Engineer: The target is a bacterial prevent-host-death protein: MNHLTFRQYDALESAIVHARRVAIFRRGTEYIVIPQRLRSANAREAVDVLHPTTGEEMTLFLDEIERLEVVAT

The starting nanobody, numbered sequentially, is: ELQLVESGGGLVQAGGSLTVSCAASGRTISDYNIGWSRQAPGKERELVAVIYSAGITLYADTVKGRFTISRDNAKNTLYLQMNSLKPEDTAMYYCAARPRGSPTILYWGQGTQVTVSG

Predicted starting complex, target first:
Amino acid sequence: MNHLTFRQYDALESAIVHARRVAIFRRGTEYIVIPQRLRSANAREAVDVLHPTTGEEMTLFLDEIERLEVVAT
Amino acid sequence: ELQLVESGGGLVQAGGSLTVSCAASGRTISDYNIGWSRQAPGKERELVAVIYSAGITLYADTVKGRFTISRDNAKNTLYLQMNSLKPEDTAMYYCAARPRGSPTILYWGQGTQVTVSG
Repeated sequence: MNHLTFRQYDALESAIVHARRVAIFRRGTEYIVIPQRLRSANAREAVDVLHPTTGEEMTLFLDEIERLEVVAT
Repeated sequence: ELQLVESGGGLVQAGGSLTVSCAASGRTISDYNIGWSRQAPGKERELVAVIYSAGITLYADTVKGRFTISRDNAKNTLYLQMNSLKPEDTAMYYCAARPRGSPTILYWGQGTQVTVSG
């Protein structure tokens, strides 16, 4: 596993399919977001996410994610 | 219905290499998260490697750097290249698939035995 376990990656994929919020911990910062899609480019894997209140999109690289948890709704 | 048939198992000396294959039929494997699990006698079944529908690959720490998972969508076939094999890699290797977003393995193959001696 690079930075995520099988369980964490499965949870991320499931959250995309079911439009669930996740808590992503990256470089000591927590992001509560709605993941949209996984993509890979050349050397890096990424997830595009939406801010749940503003709808603003941002990209988080999987190799920078420290922890991931599905947020109960 | 997705059907999975493993092949390529056998006896190999420690330090050797072996490729196991999983031929799929009935459905296109690229629509699934598909991978390999293994079970040694007296031990729990463990995930070894997965290639997700989106193409991202993950490995168990015990095989990272030694094993490579790949798929050939034209042949509808999944592969596991195993290098630097150790006696601890001895197990029945199962191909396993689930739909995206599903928490449960839906399809299993019957397995192919890999035995590493020495």

Analyst: All structures and effects on binding here come from prediction, not from laboratory measurement.

Engineer: Do R100W and G101S together, in the binder's CDR3 loop, leave it binding the target better or worse than at the start?

Analyst: Worse, by prediction. They replace a positive charge with a bulky ring and a flexible glycine with serine. Neither design can be placed reliably on the target, so no contact explains the decline. Both changes are dropped.

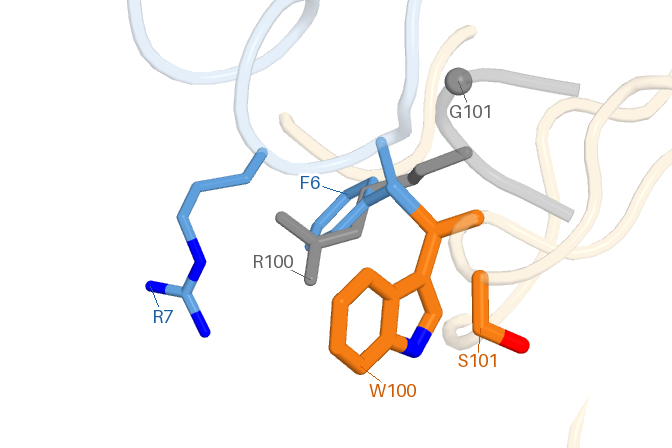
R100W and G101S near target F6 and R7, with the old binder laid onto the new pose, old side chains gray, new ones orange and target residues blue. Dashes in these pictures mark polar contacts in a single prediction; some don't hold up in repeat predictions, and the text doesn't count them.

Engineer: Is Y52N, in CDR2, bad news for binding?

Analyst: Yes, it is predicted to be. An aromatic ring gives way to a small polar amide, but the binding arrangement is uncertain with either, so the cause is unclear. The starting design stays.

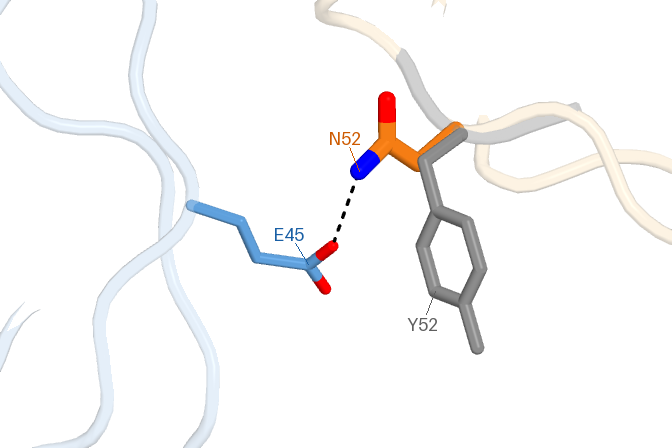
Y52N near target E45, with the old binder laid onto the new pose.

Engineer: Compared with the start, does G101L in CDR3 improve binding?

Analyst: No, predicted binding declines. Leucine adds bulk and restricts the backbone. Both variants that replace this glycine fare worse, so the loop may need its flexibility, though there is no dependable structure to confirm that. G101 stays.

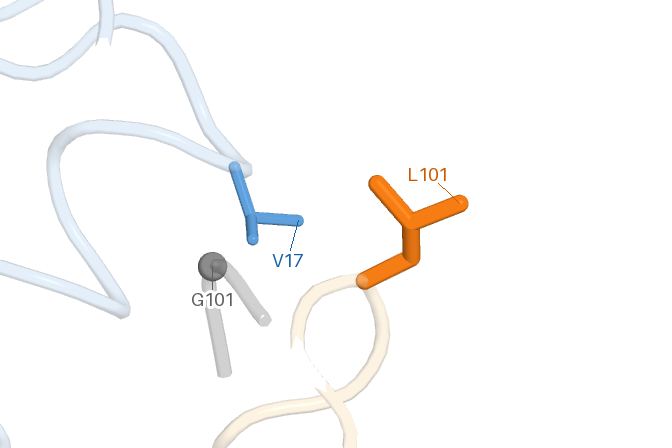
G101L near target V17, with the old binder laid onto the new pose.

Engineer: What does R98Y, in CDR3, do to complex formation?

Analyst: Complex formation is predicted to be favoured, and this becomes the best design so far. The binder now has a credible position on the target, with Y98 lying against D10 on the target's helix and hydrogen bonding to it. Tyrosine plausibly suits this spot because its rigid ring offers packing surface while its hydroxyl can donate a hydrogen bond to the carboxylate.

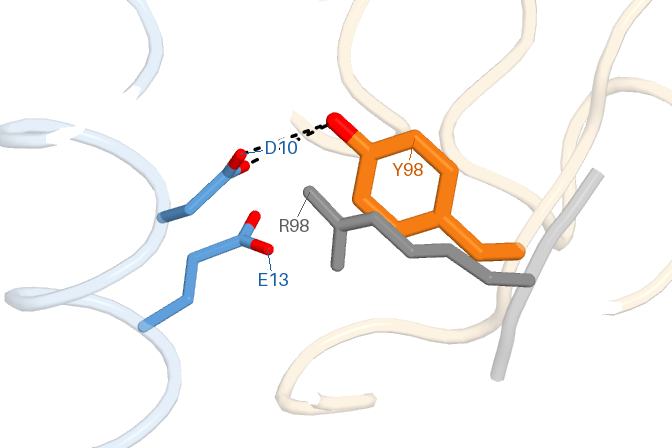
R98Y with target D10 and E13.

Engineer: With Y98 in place, does I56F in CDR2 leave the nanobody binding the target better or worse?

Analyst: Neither; predicted binding is about equal. Isoleucine touches target N2 and Y9, whereas phenylalanine touches Y9 and E45. The ring seems to trade one contact for another without net benefit, so I56 stays.

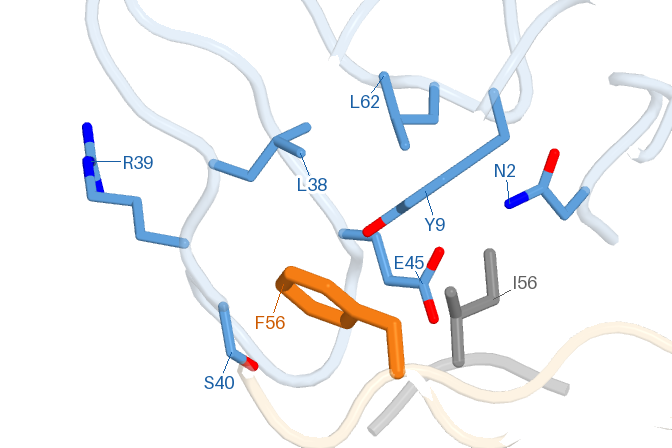
I56F with target N2, Y9, E45 and neighbouring residues.

Engineer: Is the CDR2 pair Y52F and Y59E bad news for binding?

Analyst: Yes, the prediction is worse, and neither is kept. Binder Y52 rests against target Y9 and D10 and hydrogen bonds to D10, while binder Y59 only grazes target F6. With both changed, the placement becomes uncertain. Losing the hydroxyl at 52 could be responsible, as could adding negative charge near an acidic site; this step cannot separate them.

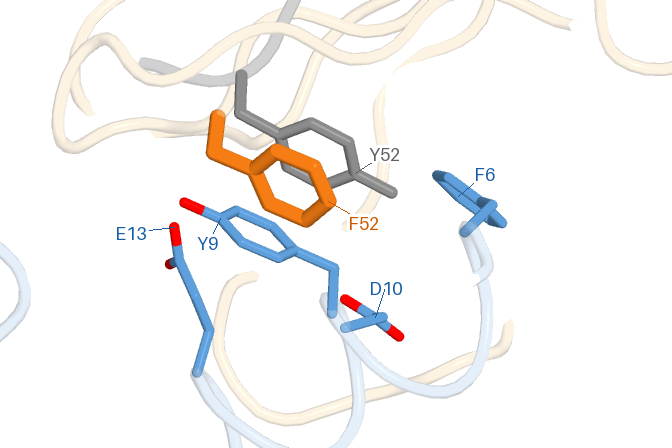
Y52F with target F6, Y9, D10 and E13.

Engineer: Does I56Y improve binding over the best design so far?

Analyst: No, predicted binding declines sharply, so I56 stays. Isoleucine's contacts with target N2 and Y9 give way to an unreliable complex. Since phenylalanine is tolerated in this same design, the extra hydroxyl is the likely problem, perhaps through crowding or burial without a partner.

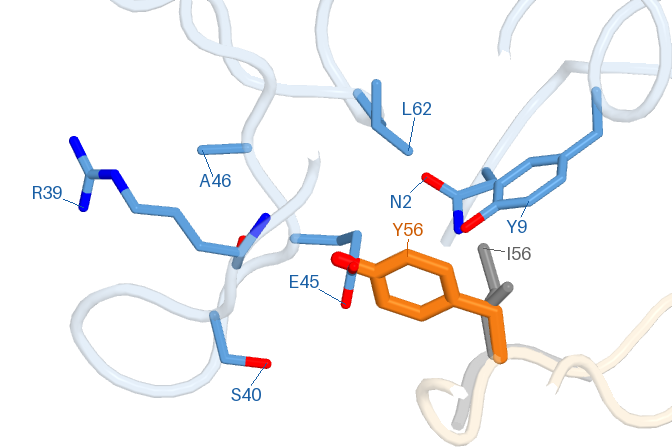
I56Y laid onto the earlier design's pose, with target residues including N2, Y9 and E45.

Engineer: How do A54L and L58N together, both in CDR2, affect complex formation?

Analyst: They are predicted to favour it, and both carry forward. Binder A54 only brushes target Y9, whereas the longer leucine reaches L38 and R39 on a target strand. Binder L58 lies against target F6 and Y9; asparagine keeps the F6 contact and adds a hydrogen bond to the backbone of target L4.

Elsewhere, binder P103 gains contact with target D10, and binder Y52 loses its hydrogen bond to that residue. This step alone cannot assign the gain to either change.

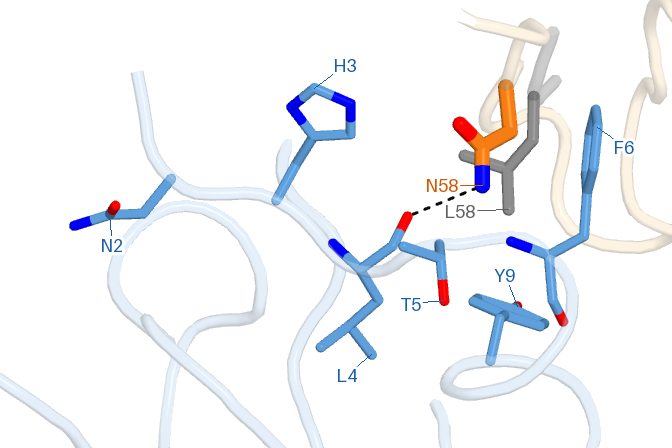
L58N with target L4, F6, Y9 and neighbouring residues.

Engineer: With Y98F, does the nanobody bind the target better or worse than the best design so far?

Analyst: Far worse, by prediction, so Y98 stays. Phenylalanine keeps the ring but lacks the hydroxyl that can bond to target D10, and the binder no longer has a well-defined position. That suggests the hydrogen bond is an anchor that packing alone cannot replace.

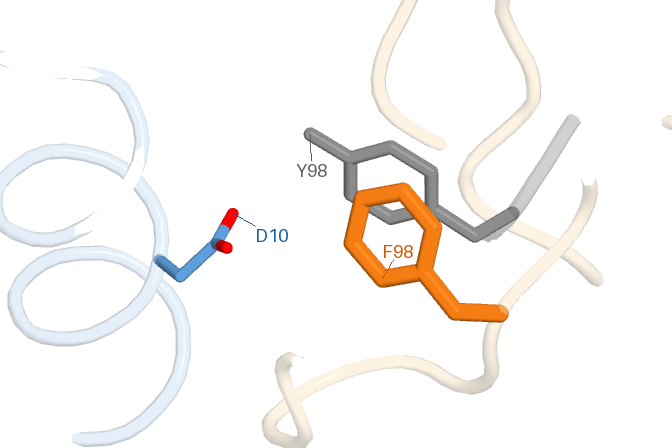
Y98F with target D10.

Engineer: Is P103D, in CDR3, bad news for binding?

Analyst: Yes, very bad news in the prediction, and it is dropped. Proline sits against target D10, and with aspartate no convincing complex emerges. Putting one carboxylate beside another probably causes repulsion.

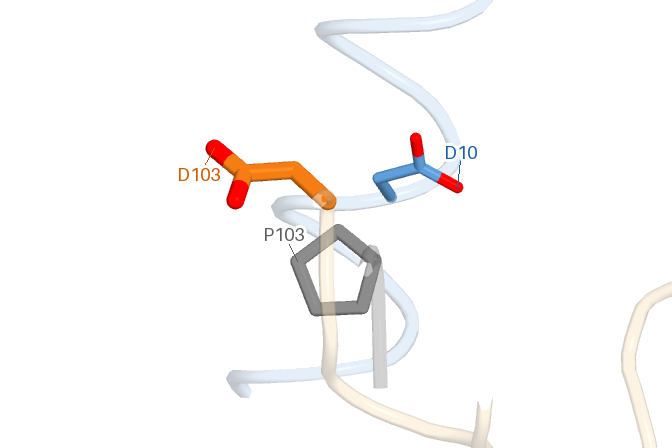
P103D with target D10.

Engineer: Do N33D in CDR1 and R100F in CDR3 together improve binding?

Analyst: No, predicted binding falls steeply, and neither is kept. Binder N33 hydrogen bonds to target E13, and binder R100 lies against the same glutamate. The variant cannot be placed with confidence. It adds a negative charge and removes a positive one beside an acidic residue, so either change could contribute.

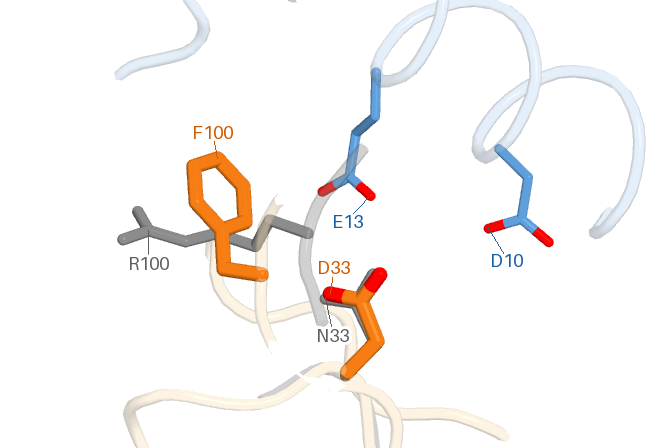
N33D and R100F laid onto the earlier design's pose, with target D10 and E13.

Engineer: What does L54D do to complex formation?

Analyst: Complex formation is predicted to be strongly disfavoured, so L54 stays. Leucine rests on target L38 and R39, while aspartate leaves the arrangement unresolved. Target R39 might look like a partner for an acid, but the result suggests this patch prefers nonpolar packing, which an arginine's hydrocarbon stem can also provide.

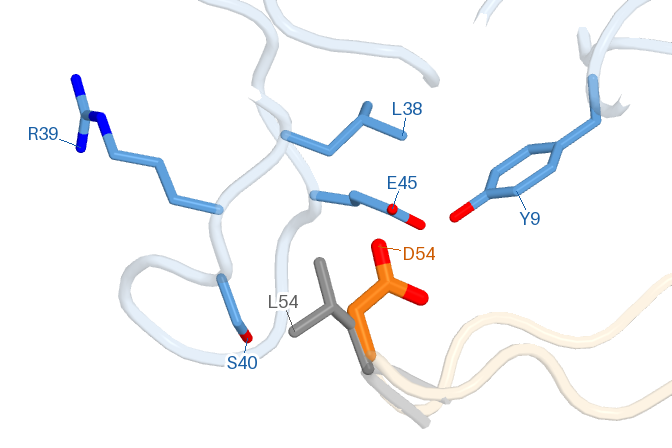
L54D laid onto the earlier design's pose, with target residues including L38, R39 and E45.

Engineer: Does P103L leave the binder holding the target better or worse than the best design so far?

Analyst: Better, by prediction, and the change carries forward. Proline touches only target D10; leucine keeps that contact and extends to S14, one helical turn along. A longer, uncharged side chain appears to cover more of the helix without the repulsion expected from aspartate.

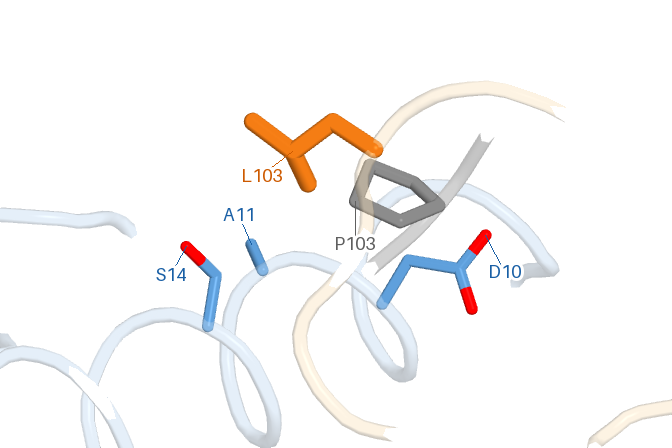
P103L with target D10, A11 and S14.

Engineer: Is Y52W bad news for binding?

Analyst: Yes, predicted binding is far worse, and Y52 stays. The tyrosine lies against target Y9, and with tryptophan the binder's position becomes doubtful. The larger double ring may not fit there, although the contacts do not establish a clash.

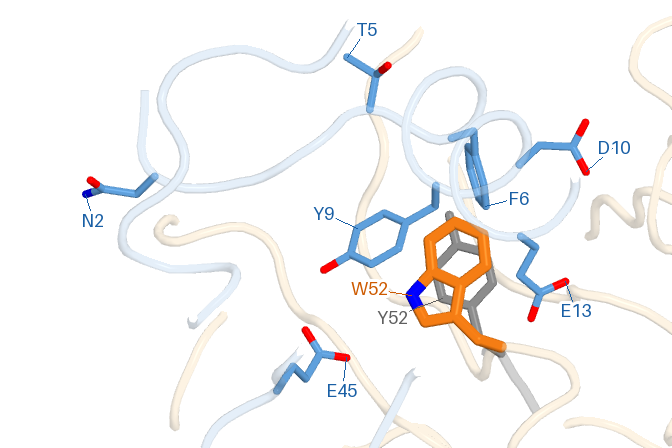
Y52W with target F6, Y9, D10, E13 and neighbouring residues.

Engineer: Does combining N33D with L54A improve on the best design so far?

Analyst: No, computed binding declines greatly, and both are dropped. One change puts an acid where the binder hydrogen bonds to target E13; the other shortens the side chain that reaches target L38 and R39. No trustworthy complex remains, and this step alone does not show how the loss divides between them.

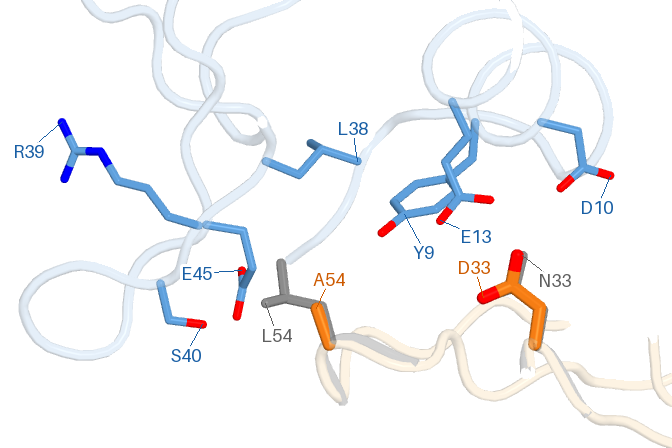
N33D and L54A laid onto the earlier design's pose, with target residues including E13, L38 and R39.

Engineer: How does Y98K affect complex formation?

Analyst: It is predicted to disfavour it strongly, so Y98 stays. Lysine forms salt bridges with target D10 and E13, replacing tyrosine's packing and hydrogen bond at D10. Those attractive-looking contacts do not explain the loss. Perhaps a flexible, charged chain pays too much to shed water and hold still. With arginine and phenylalanine also inferior here, the position seems to need both ring and hydroxyl.

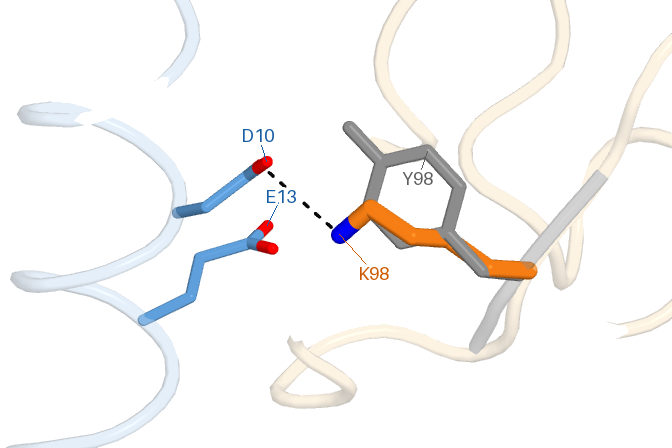
Y98K with target D10 and E13.

Engineer: Does L54A on its own leave the nanobody binding the target better or worse?

Analyst: Worse, by prediction, so L54 stays. Alanine loses the packing against target L38 and R39 and finds no consistent partner. Binder R100 gains contact with target V17, apparently too little to compensate. This isolates a contribution from the leucine. Because the loss is larger when N33D accompanies L54A, it also suggests that N33D does harm, plausibly by repelling target E13.

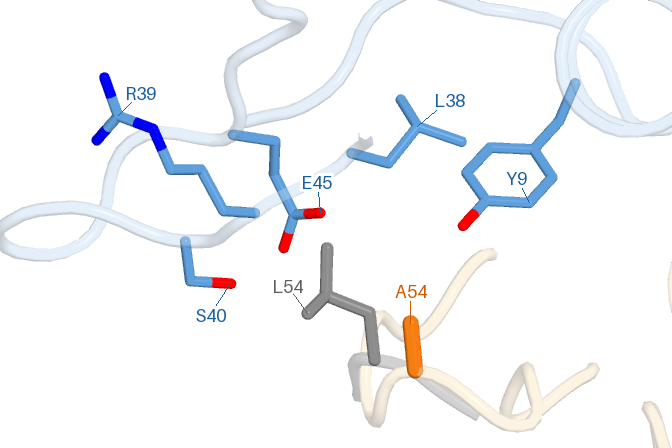
L54A with target Y9, L38, R39, S40 and E45.

Engineer: Is I56F bad news for binding in the current design?

Analyst: No, it is predicted to be good news, and it is kept. Isoleucine touches target Y9 and E45, whereas phenylalanine spreads across target S40, A43, R44 and E45, in the strands and their connecting loop.

The same change is about neutral before A54L, L58N and P103L are present. Those changes may position CDR2 so that a flat ring can reach this surface, which shows how a substitution's value can depend on the surrounding sequence.

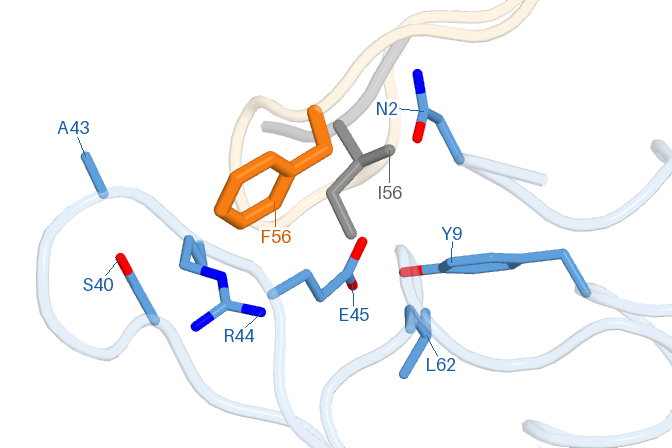
I56F with target residues including Y9, S40, A43, R44 and E45.

Engineer: Does N58P improve binding over the best design so far?

Analyst: No, predicted binding drops sharply, so N58 stays. Proline touches target F6 and Y9 but cannot make asparagine's hydrogen bond to the target L4 backbone. Binder L54 also loses target R39, and binder F56 loses target S40 and R44 while gaining L38.

New hydrogen bonds, from binder Y52 to target D10 and from the binder G101 backbone to target S14, do not rescue it. Proline's constrained backbone may shift CDR2, compounding the loss of the bond.

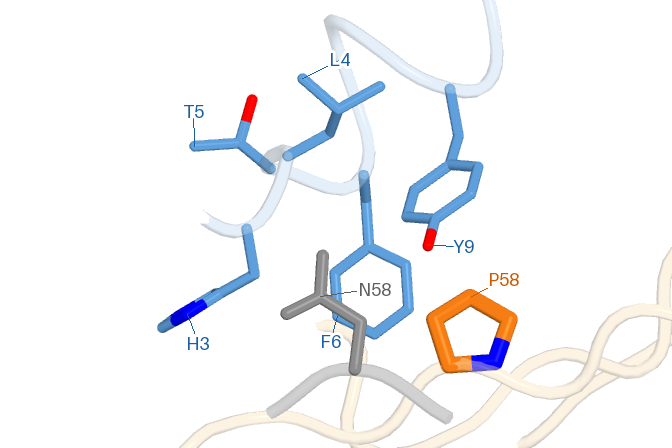
N58P with target H3, L4, T5, F6 and Y9.

Engineer: Which design is best overall?

Analyst: The one carrying A54L, I56F, L58N, R98Y and P103L: ELQLVESGGGLVQAGGSLTVSCAASGRTISDYNIGWSRQAPGKERELVAVIYSLGFTNYADTVKGRFTISRDNAKNTLYLQMNSLKPEDTAMYYCAAYPRGSLTILYWGQGTQVTVSG

Its predicted binding is far better than the starting design's, with moderate confidence in the modelled interface.

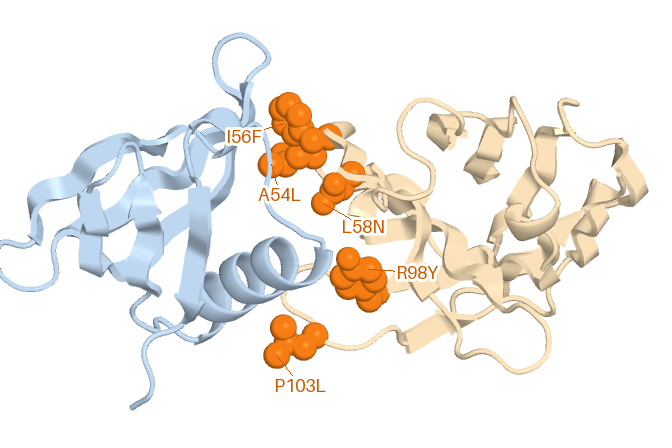
The whole final complex, with the target pale blue, the binder pale orange and side chains that differ from the start as orange spheres.

Engineer: What does this target want from a binder?

Analyst: Along the target's acidic helix, the predictions favour mostly neutral hydrogen bonding and close packing. That means tyrosine at binder position 98 for target D10, and leucine at 103 for target D10 and S14. Target E13 takes hydrogen bonds from binder N33 and the G101 backbone, with R100 alongside, although that arginine's own contribution is not isolated. The helix's aromatic residues are covered too: target F6 by binder V50, N58 and framework L47, and target Y9 by binder Y52.

Beyond the helix, they favour leucine at binder position 54 for target L38 and R39, and asparagine at 58 for the target L4 backbone. With the other changes in place, phenylalanine at 56 suits target S40 and A43 to E45.

They argue against acids at binder positions 54 and 103, and probably 33, and against shrinking 54 to alanine. They also disfavour phenylalanine or a positive charge at 98, tryptophan at 52 and proline at 58. In the earlier designs, asparagine at 52, tyrosine at 56 and leucine at 101 fare poorly as well. Opposite charges alone are a poor guide here; the predictions favour side chains whose shape and hydrogen bonding fit the local surface.